# Designing a minibinder for a DUF2478 domain-containing protein

The target was a DUF2478 domain-containing protein from Comamonadaceae.

Target sequence: MATHPLAALVYGGDMDGGDAADALVLEFCQDLQRAGWRVGGLAQQCVPAEGGGKPRLQLVDMRTGRVFSISQDLGPLSRACCLDPDGVAQAGGVLRQALADRVHLAVGNRFGALEATGGGHAAELAALVGEDIPVLTVVAAKHLDAWRRFTGGMGEELPPRMAALRSWFTLAVGRRVPA

Starting design: EELTPEENFKEWLEYLLELLKEVLGSSDDDDDDDDDDDYYYDDGYYYIKRALEVYVKFAKAMYKYYKRLFPDDDADEFKDILDELEDFLDDLDQ

Modelled complex:
């Protein structure tokens, strides 16, 4: 069975396209969990802020369902968003736990500018791929060149559609069955 | 115009090797007077070095998948390139 166990769901356009891609991945992961597959790593969601402020970006730990943020809330008057060191540490730990658990699918919420520089989740994603765990991430079209450079053109690039995710996962997991 | 998977993978590995050589060439500057905060604007160097470390890690993972996808191809030359990449990466650490 010939397939690339590393895939990016690619979205173009504006932030609404990215939010839709994130939601699609989260739904896909939840579908897999309901079907008995072990899914680890980080999904992403955008939730409405209380009081009508900017929506908040949250990460979902797929193993536990726990939700957390990697940015500090500086209040509704601030337009700045700072990285939360505790959230960053939690995010790295989630991906390392997915590797330790030998999950059937690991998700990196995004591959973007930080990952393109070798930062963010890039090292954890590479470790998962090196251990033959299927890995899915989300890539904005503007970051596709960086994605291709890091994967040597060997990664799958999927349209933002549930059918594409399902087809890719079926091939990537091979003959394994849910736990 | 379009490369075979073998040609594409080889060119990618060689591209990574050339990037490592460029970083080593730019990192052999040994100026003792460089003690100010401008040494911290060399954060670009450290970020490039970290990117190359992750690149090499991905290259090793993709070599594994290349062998699985194309089991009839002779991959020994790719292993030689990967060994050279790791040697250069070790040089970047020291």
């Amino acid at each position: 069975m010939a397939t690339h166990p590393l895939a990016a769901l690619v979205y173009g356009g504006d932030m609404d396209g990215g939010d839709a891609a994130d939601a699609l991945v989260l739904e896909f992961c939840q579908d897999l969990q309901r079907a008995g597959w072990r899914v680890g790593g980080l999904a992403q969601q955008c939730v409405p802020a209380e009081g009508g402020g900017k929506p908040r970006l949250q990460l979902v730990d797929m193993r536990t369902g726990r939700v957390f943020s990697i940015s500090q809330d500086l209040g509704p008057l601030s337009r700045a968003c700072c990285l939360d060191p505790d959230g960053v540490a939690q995010a790295g730990g989630v991906l390392r736990q997915a590797l330790a658990d030998r999950v059937h699918l690991a998700v990196g919420n995004r591959f973007g500018a930080l990952e393109a520089t070798g930062g963010g989740h890039a090292a954890e994603l590479a470790a998962l791929v090196g251990e033959d765990i299927p890995v899915l991430t989300v890539v904005a079209a503007k970051h596709l060149d960086a994605w291709r450079r890091f994967t040597g053109g060997m990664g799958e690039e999927l349209p933002p559609r549930m059918a594409a995710l399902r087809s890719w996962f079926t091939l990537a997991v091979g003959r394994r069955v849910p736990a | 115009e379009e490369l075979t998977p073998e040609e594409n993978f080889k060119e990618w590995l060689e591209y990574l090797l050339e990037l490592l050589k460029e970083v080593l060439g730019s990192s052999d500057d040994d100026d003792d007077d460089d003690d100010d905060d401008d040494y911290y604007y060399d954060d670009g160097y450290y970020y490039i070095k970290r990117a190359l470390e992750v690149y090499v890690k991905f290259a090793k993972a993709m070599y594994k998948y290349y062998k699985r996808l194309f089991p009839d191809d002779d991959a020994d030359e790719f292993k030689d390139i990967l060994d050279e990449l790791e040697d250069f990466l070790d040089d970047l650490d020291q």

All structures and binding effects here are model predictions, and experiments might show otherwise.

## The middle of the binder's second helix

In trial 1, the R50I, V54A, F58Q, Y66F variant was predicted to bind less avidly than the template, which was the starting design. The binder's Phe58 had rested against target Leu6, Leu125, Ala126 and Phe150, with Val54 alongside. Polar glutamine and small alanine probably covered this greasy patch poorly, though the variant could not be placed reliably.

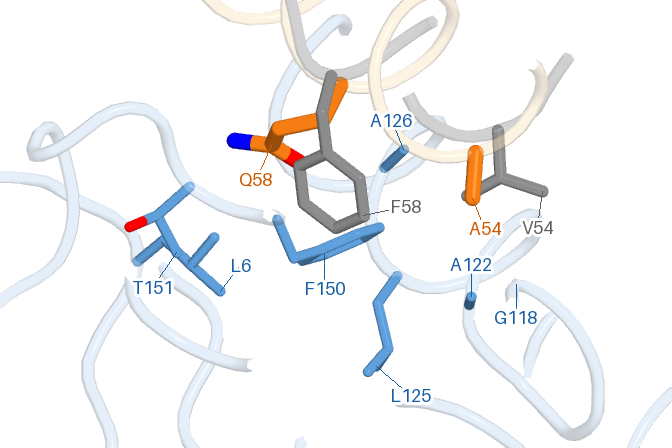
F58Q and V54A near target Leu6, Leu125 and Phe150, with old side chains gray, new ones orange and target residues blue. In every panel, a dashed line is a polar contact in that particular model; the discussion ignores those that don't recur across predictions.

With N8K, Y15H, Y55N and A61F in trial 2, predicted binding was looser. The binder's Asn8 and Tyr15 had hydrogen-bonded to target Gly152 and Arg149, while Tyr55 met Phe150 and Ala61 met Val129. No clear pose emerged, but a ring may have been too bulky for alanine's place.

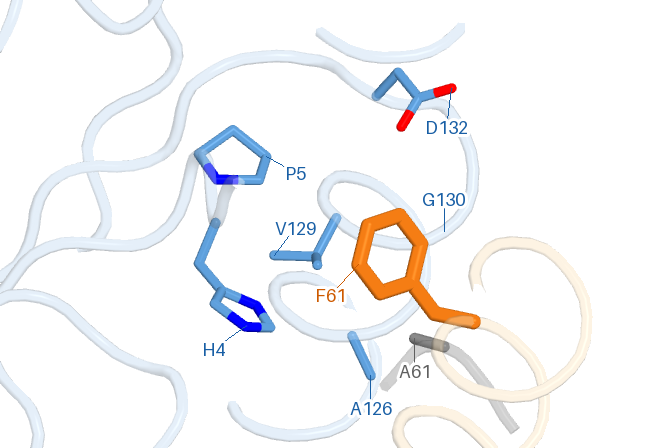
A61F near target Ala126, Val129 and Gly130.

In trial 3, F9M, R50Q, A51E and F58M together were likely an improvement, and this variant became the template. The binder's Met58 met target Ala126, Val129 and Phe150, and Met9 settled against Met154, which Phe9 had only grazed. Glu51 stayed against target Thr117 without the earlier backbone hydrogen bond, and Gln50 remained peripheral. Flexible methionines may have fitted the nonpolar surface better than rigid rings.

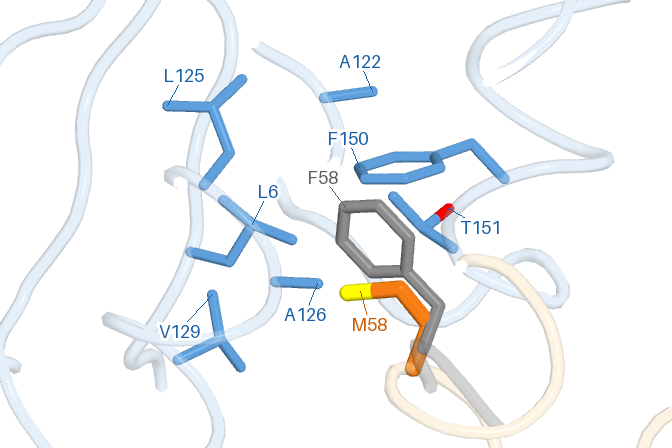
F58M near target Ala126, Val129 and Phe150.

Trial 4's N8Q, E51I, M58I, A61E variant showed much poorer predicted binding, with no dependable pose. Glutamate put a charge where the binder's Ala61 had touched target Val129, and branched isoleucine may have lacked Met58's reach.

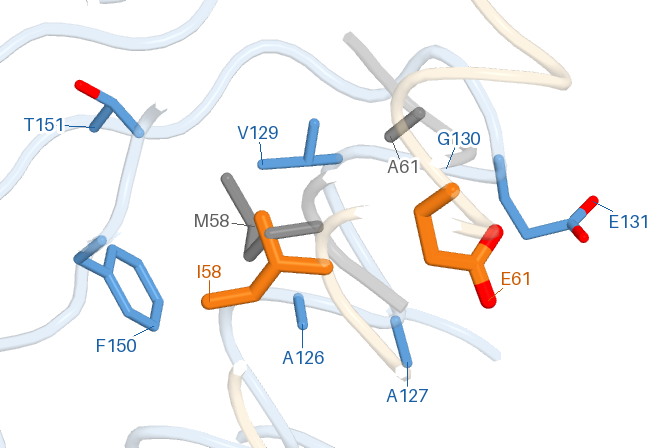
M58I and A61E near target Ala126, Val129 and Phe150.

## The far end of the second helix

Trial 5 assessed M9R, Y55F, Y65D and R68G; the binder was predicted to underperform the template badly. Charges replaced the binder's Met9 and Tyr65, which had leaned on nonpolar target Met154 and Pro5. Position 55 also lost the hydroxyl that had bonded to target Ala116's backbone. Without a reliable pose, these plausible costs could not be separated.

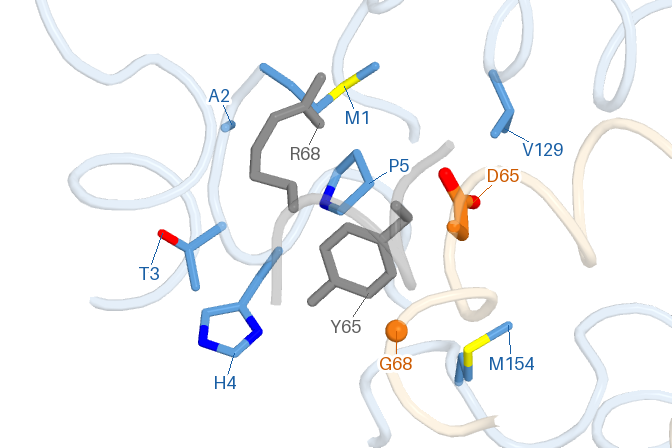
Y65D and R68G, laid onto the earlier pose, near target His4 and Pro5.

In trial 6, the V54M, A61F, K64Y, R68F variant was likely to bind far less avidly than the template, and its placement was uncertain. The binder's Val54 had nestled against target Gly118, Ala122 and Ala123, and Ala61 against Val129. Larger side chains may have held the helix away from this surface.

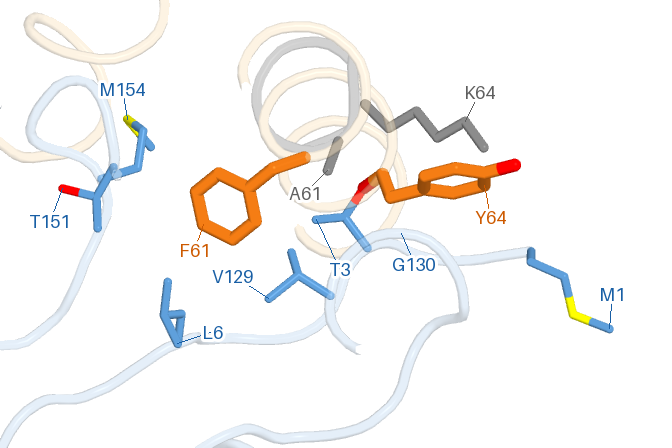
A61F and K64Y near target Val129 and Gly130.

## Facing target residues 149 to 154

Once N8A, W12H, M62L and R68S were adopted in trial 7, the binder was predicted to bind more tightly, and it became the template. Its Leu62 met target Thr151 and Met154, where Met62 had met Leu6 and Met154. Ala8 and His12 gave up their predecessors' hydrogen bonds, but the binder's Pro5 and Met9 gained contact with target Gly152. Closer packing there may have outweighed the lost bonds.

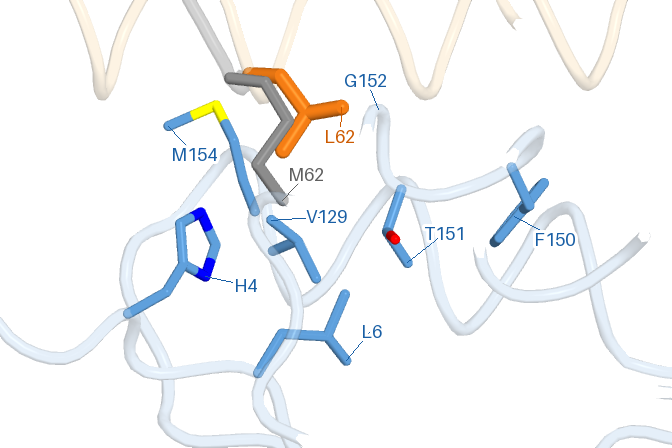
M62L near target Leu6, Thr151 and Met154.

In trial 8, the combination P5S, A8Y, Y55K and M58I was likely a large setback, and no settled pose was found. The binder's Tyr55 had lain against target Arg149 and Phe150, so lysine risked repelling the arginine. Serine also replaced a proline that had touched target Gly152 and Gly153.

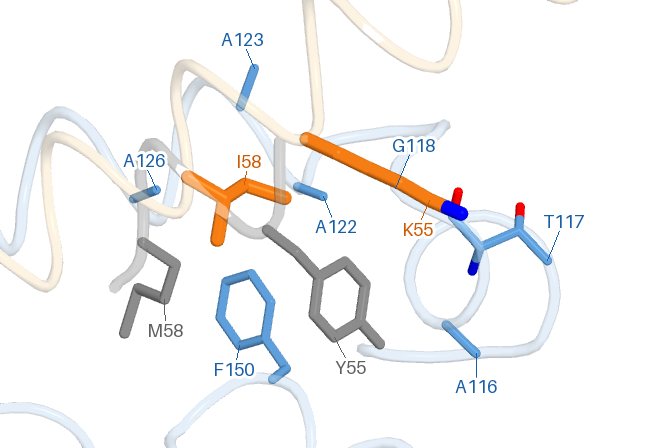
M58I and Y55K near target Ala116, Ala126 and Phe150.

Trial 9's P5L, E51H, Y55K, M58E variant showed far poorer predicted binding. It repeated the lysine and put an acid where the binder's Met58 had covered target Val129 and Phe150. Burying an unpaired charge is costly, which may explain why the variant could not be positioned with confidence.

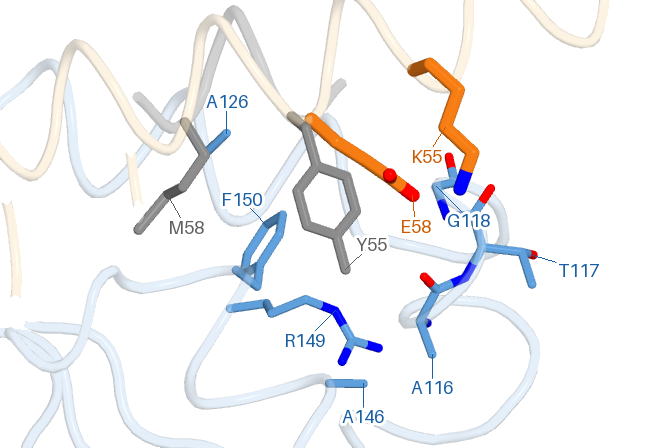
M58E and Y55K, laid onto the earlier pose, near target Ala126, Arg149 and Phe150.

Trial 10 assessed H12Y, E51L, L62A and S68T; the binder underperformed the template in the predictions. Its Tyr12 gained a hydrogen bond to target Phe150's backbone, but Ala62 no longer reached Thr151 and Leu51 only brushed Thr117. The pose shifted, drawing the binder's Pro5 and Met9 off target Gly152. The new bond apparently did not repay the lost packing.

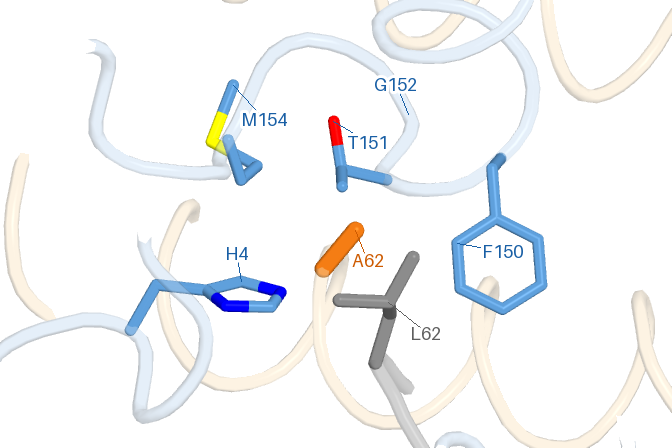
L62A near target Thr151 and Met154.

In trial 11, the P5K, A8V, V54L, M58F variant was expected to bind much less avidly than the template. Phenylalanine had been accommodated at 58 in the starting design, but here it came with a larger residue at 54. Crowding near target Ala123 and Phe150 was possible, though no trustworthy pose showed it.

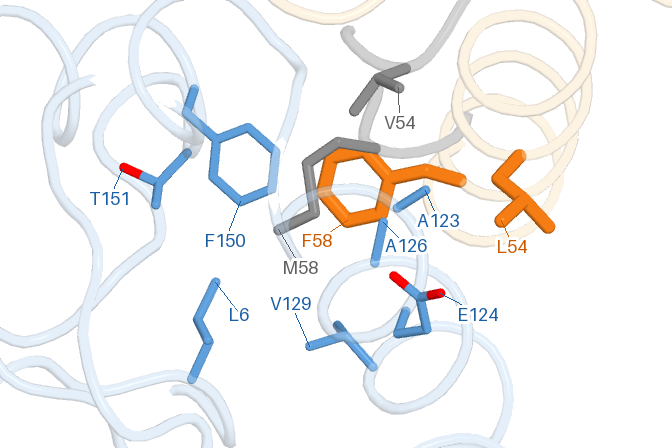
M58F and V54L near target Ala123, Ala126 and Phe150.

## The edges of the interface

With A8Q, S26K, S68R and D80G in trial 12, predicted binding tightened, giving a new template. The binder's restored Arg68 formed a salt bridge with target Asp132, a contact serine had lacked. The pose shifted, bringing Gln8, Met9 and His12 onto target Met154. Either change could have helped, while Lys26 and Gly80 made no lasting contact with the target.

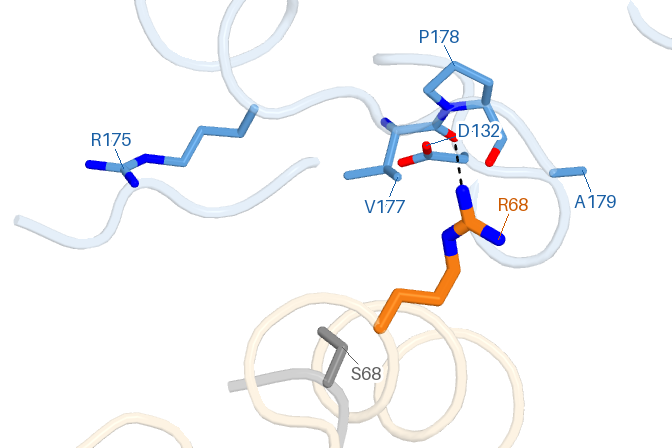
S68R near target Asp132 and Arg175.

In trial 13, Y45F, Y47E, I48N and R68S were likely a setback. The binder's Tyr45 had hydrogen-bonded to target Arg149, Ile48 had touched Thr117 and Arg68 had paired with Asp132. None of the replacements held a steady contact, and gains elsewhere apparently fell short of these losses.

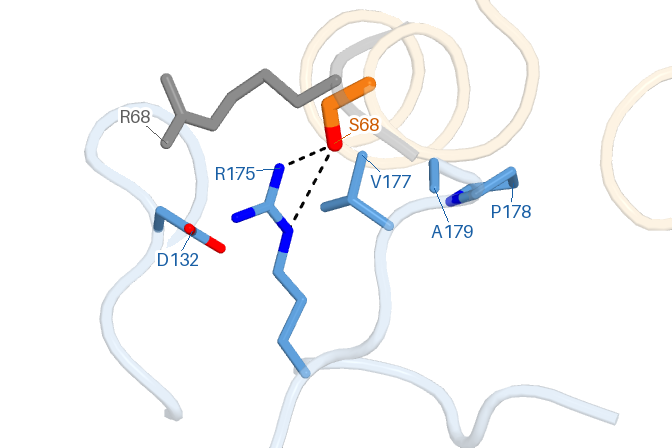
R68S near target Asp132 and Arg175.

## Around target Thr117 and Ala126

Trial 14's P5I, V54T, Y55T, F88L variant showed better predicted binding and became the template. The binder's Thr54, close to valine in size, stayed against target Gly118 and Ala122, while Tyr47 gained Thr117 and Tyr66 gained Pro5. Yet Thr55 only skimmed target Arg149 and Phe150, and the Arg68 salt bridge disappeared. The contacts did not clearly explain the gain.

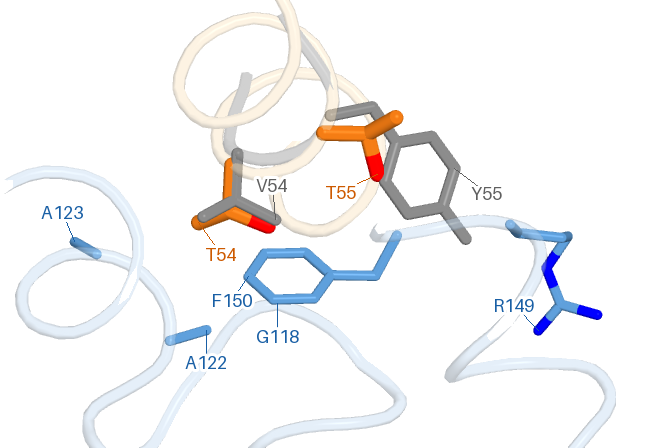
V54T and Y55T near target Gly118, Ala122, Arg149 and Phe150.

Trial 15 assessed Q8L, Q50N, M58K and A61W; the binder was predicted to fall far below the template, with no reliable pose. Its Met58 and Ala61 had both fitted against target Ala126 and Val129, a surface probably ill suited to charge or to tryptophan's bulk. Asparagine may also have been too short to keep Gln50's hydrogen bond to target Thr117.

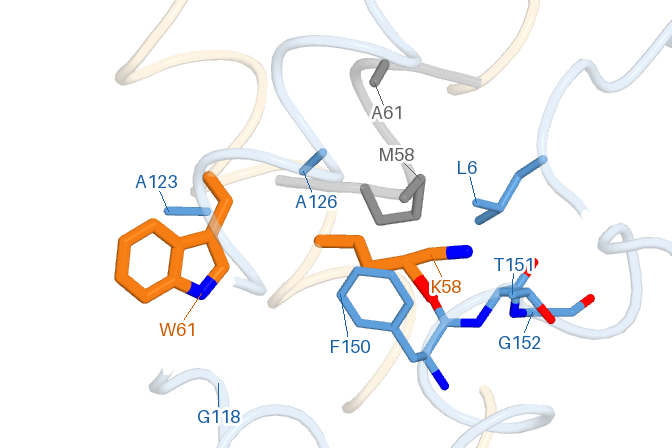
M58K and A61W near target Leu6, Ala126 and Phe150.

In trial 16, the H12T, Q50T, E51Y, L62K variant was likely to bind far less avidly than the template, and its pose was unresolved. Tyrosine could not reproduce the salt bridge from the binder's Glu51 to target Arg149. Lysine also brought charge to where Leu62 had met target Pro5, Val129 and Met154, probably a further cost.

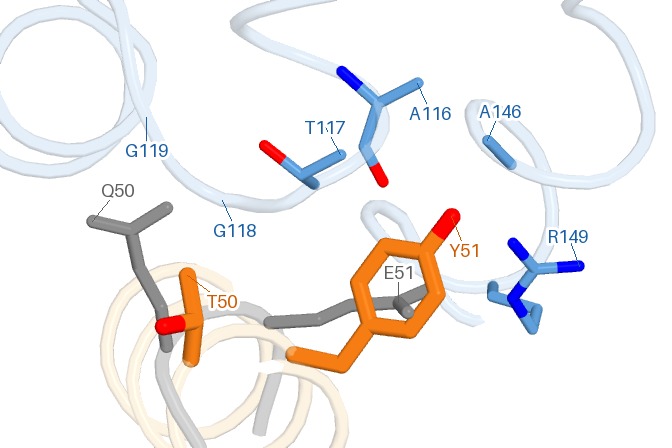
E51Y and Q50T, laid onto the earlier pose, near target Thr117 and Arg149.

## What the target wants from a binder

The best design came from trial 14 and carried forward the changes from trials 3, 7 and 12, except where later ones replaced them. It had a confidently modelled interface and was predicted to bind far better than the starting design.

Final design: EELTIEEQMKEHLEYLLELLKEVLGKSDDDDDDDDDDDYYYDDGYYYIKQELETTVKMAKALYKYYKRLFPDDDADEFKGILDELEDLLDDLDQ

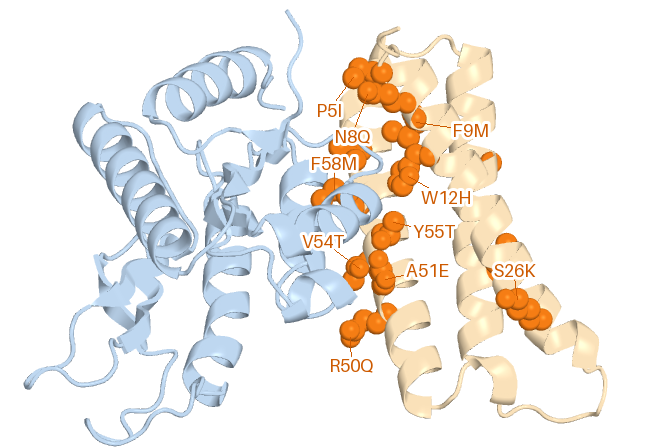
The final complex, with the target pale blue, the binder pale orange and side chains that differ from the start as orange spheres.

Because mutations always came in groups, each single-position preference is an inference. The predictions favor a nonpolar center on the binder's second helix: flexible Met58 over target Leu6, Ala126, Val129 and Phe150, with Leu62 against Val129 and Met154. Beside these, they favor compact residues, namely alanine at 61 and threonine or valine at 54. On the first helix, Gln8, Met9 and His12 covered target Met154.

At the edges, the predictions favor side chains that can form polar bonds. The binder's Gln50 bonded to target Thr117's backbone, Glu51 paired with Arg149, and Lys64 paired with Glu131. Its Tyr65 and Tyr66 lay against target Pro5, with Tyr66 also bonding to Thr3 and His4. A tyrosine at 55 and a salt bridge from 68 appeared dispensable.

The changes to avoid are those that accompanied weaker predicted binding: charge at binder positions 58, 61 or 62, extra bulk at 54 or 61, isoleucine at 58 and lysine at 55.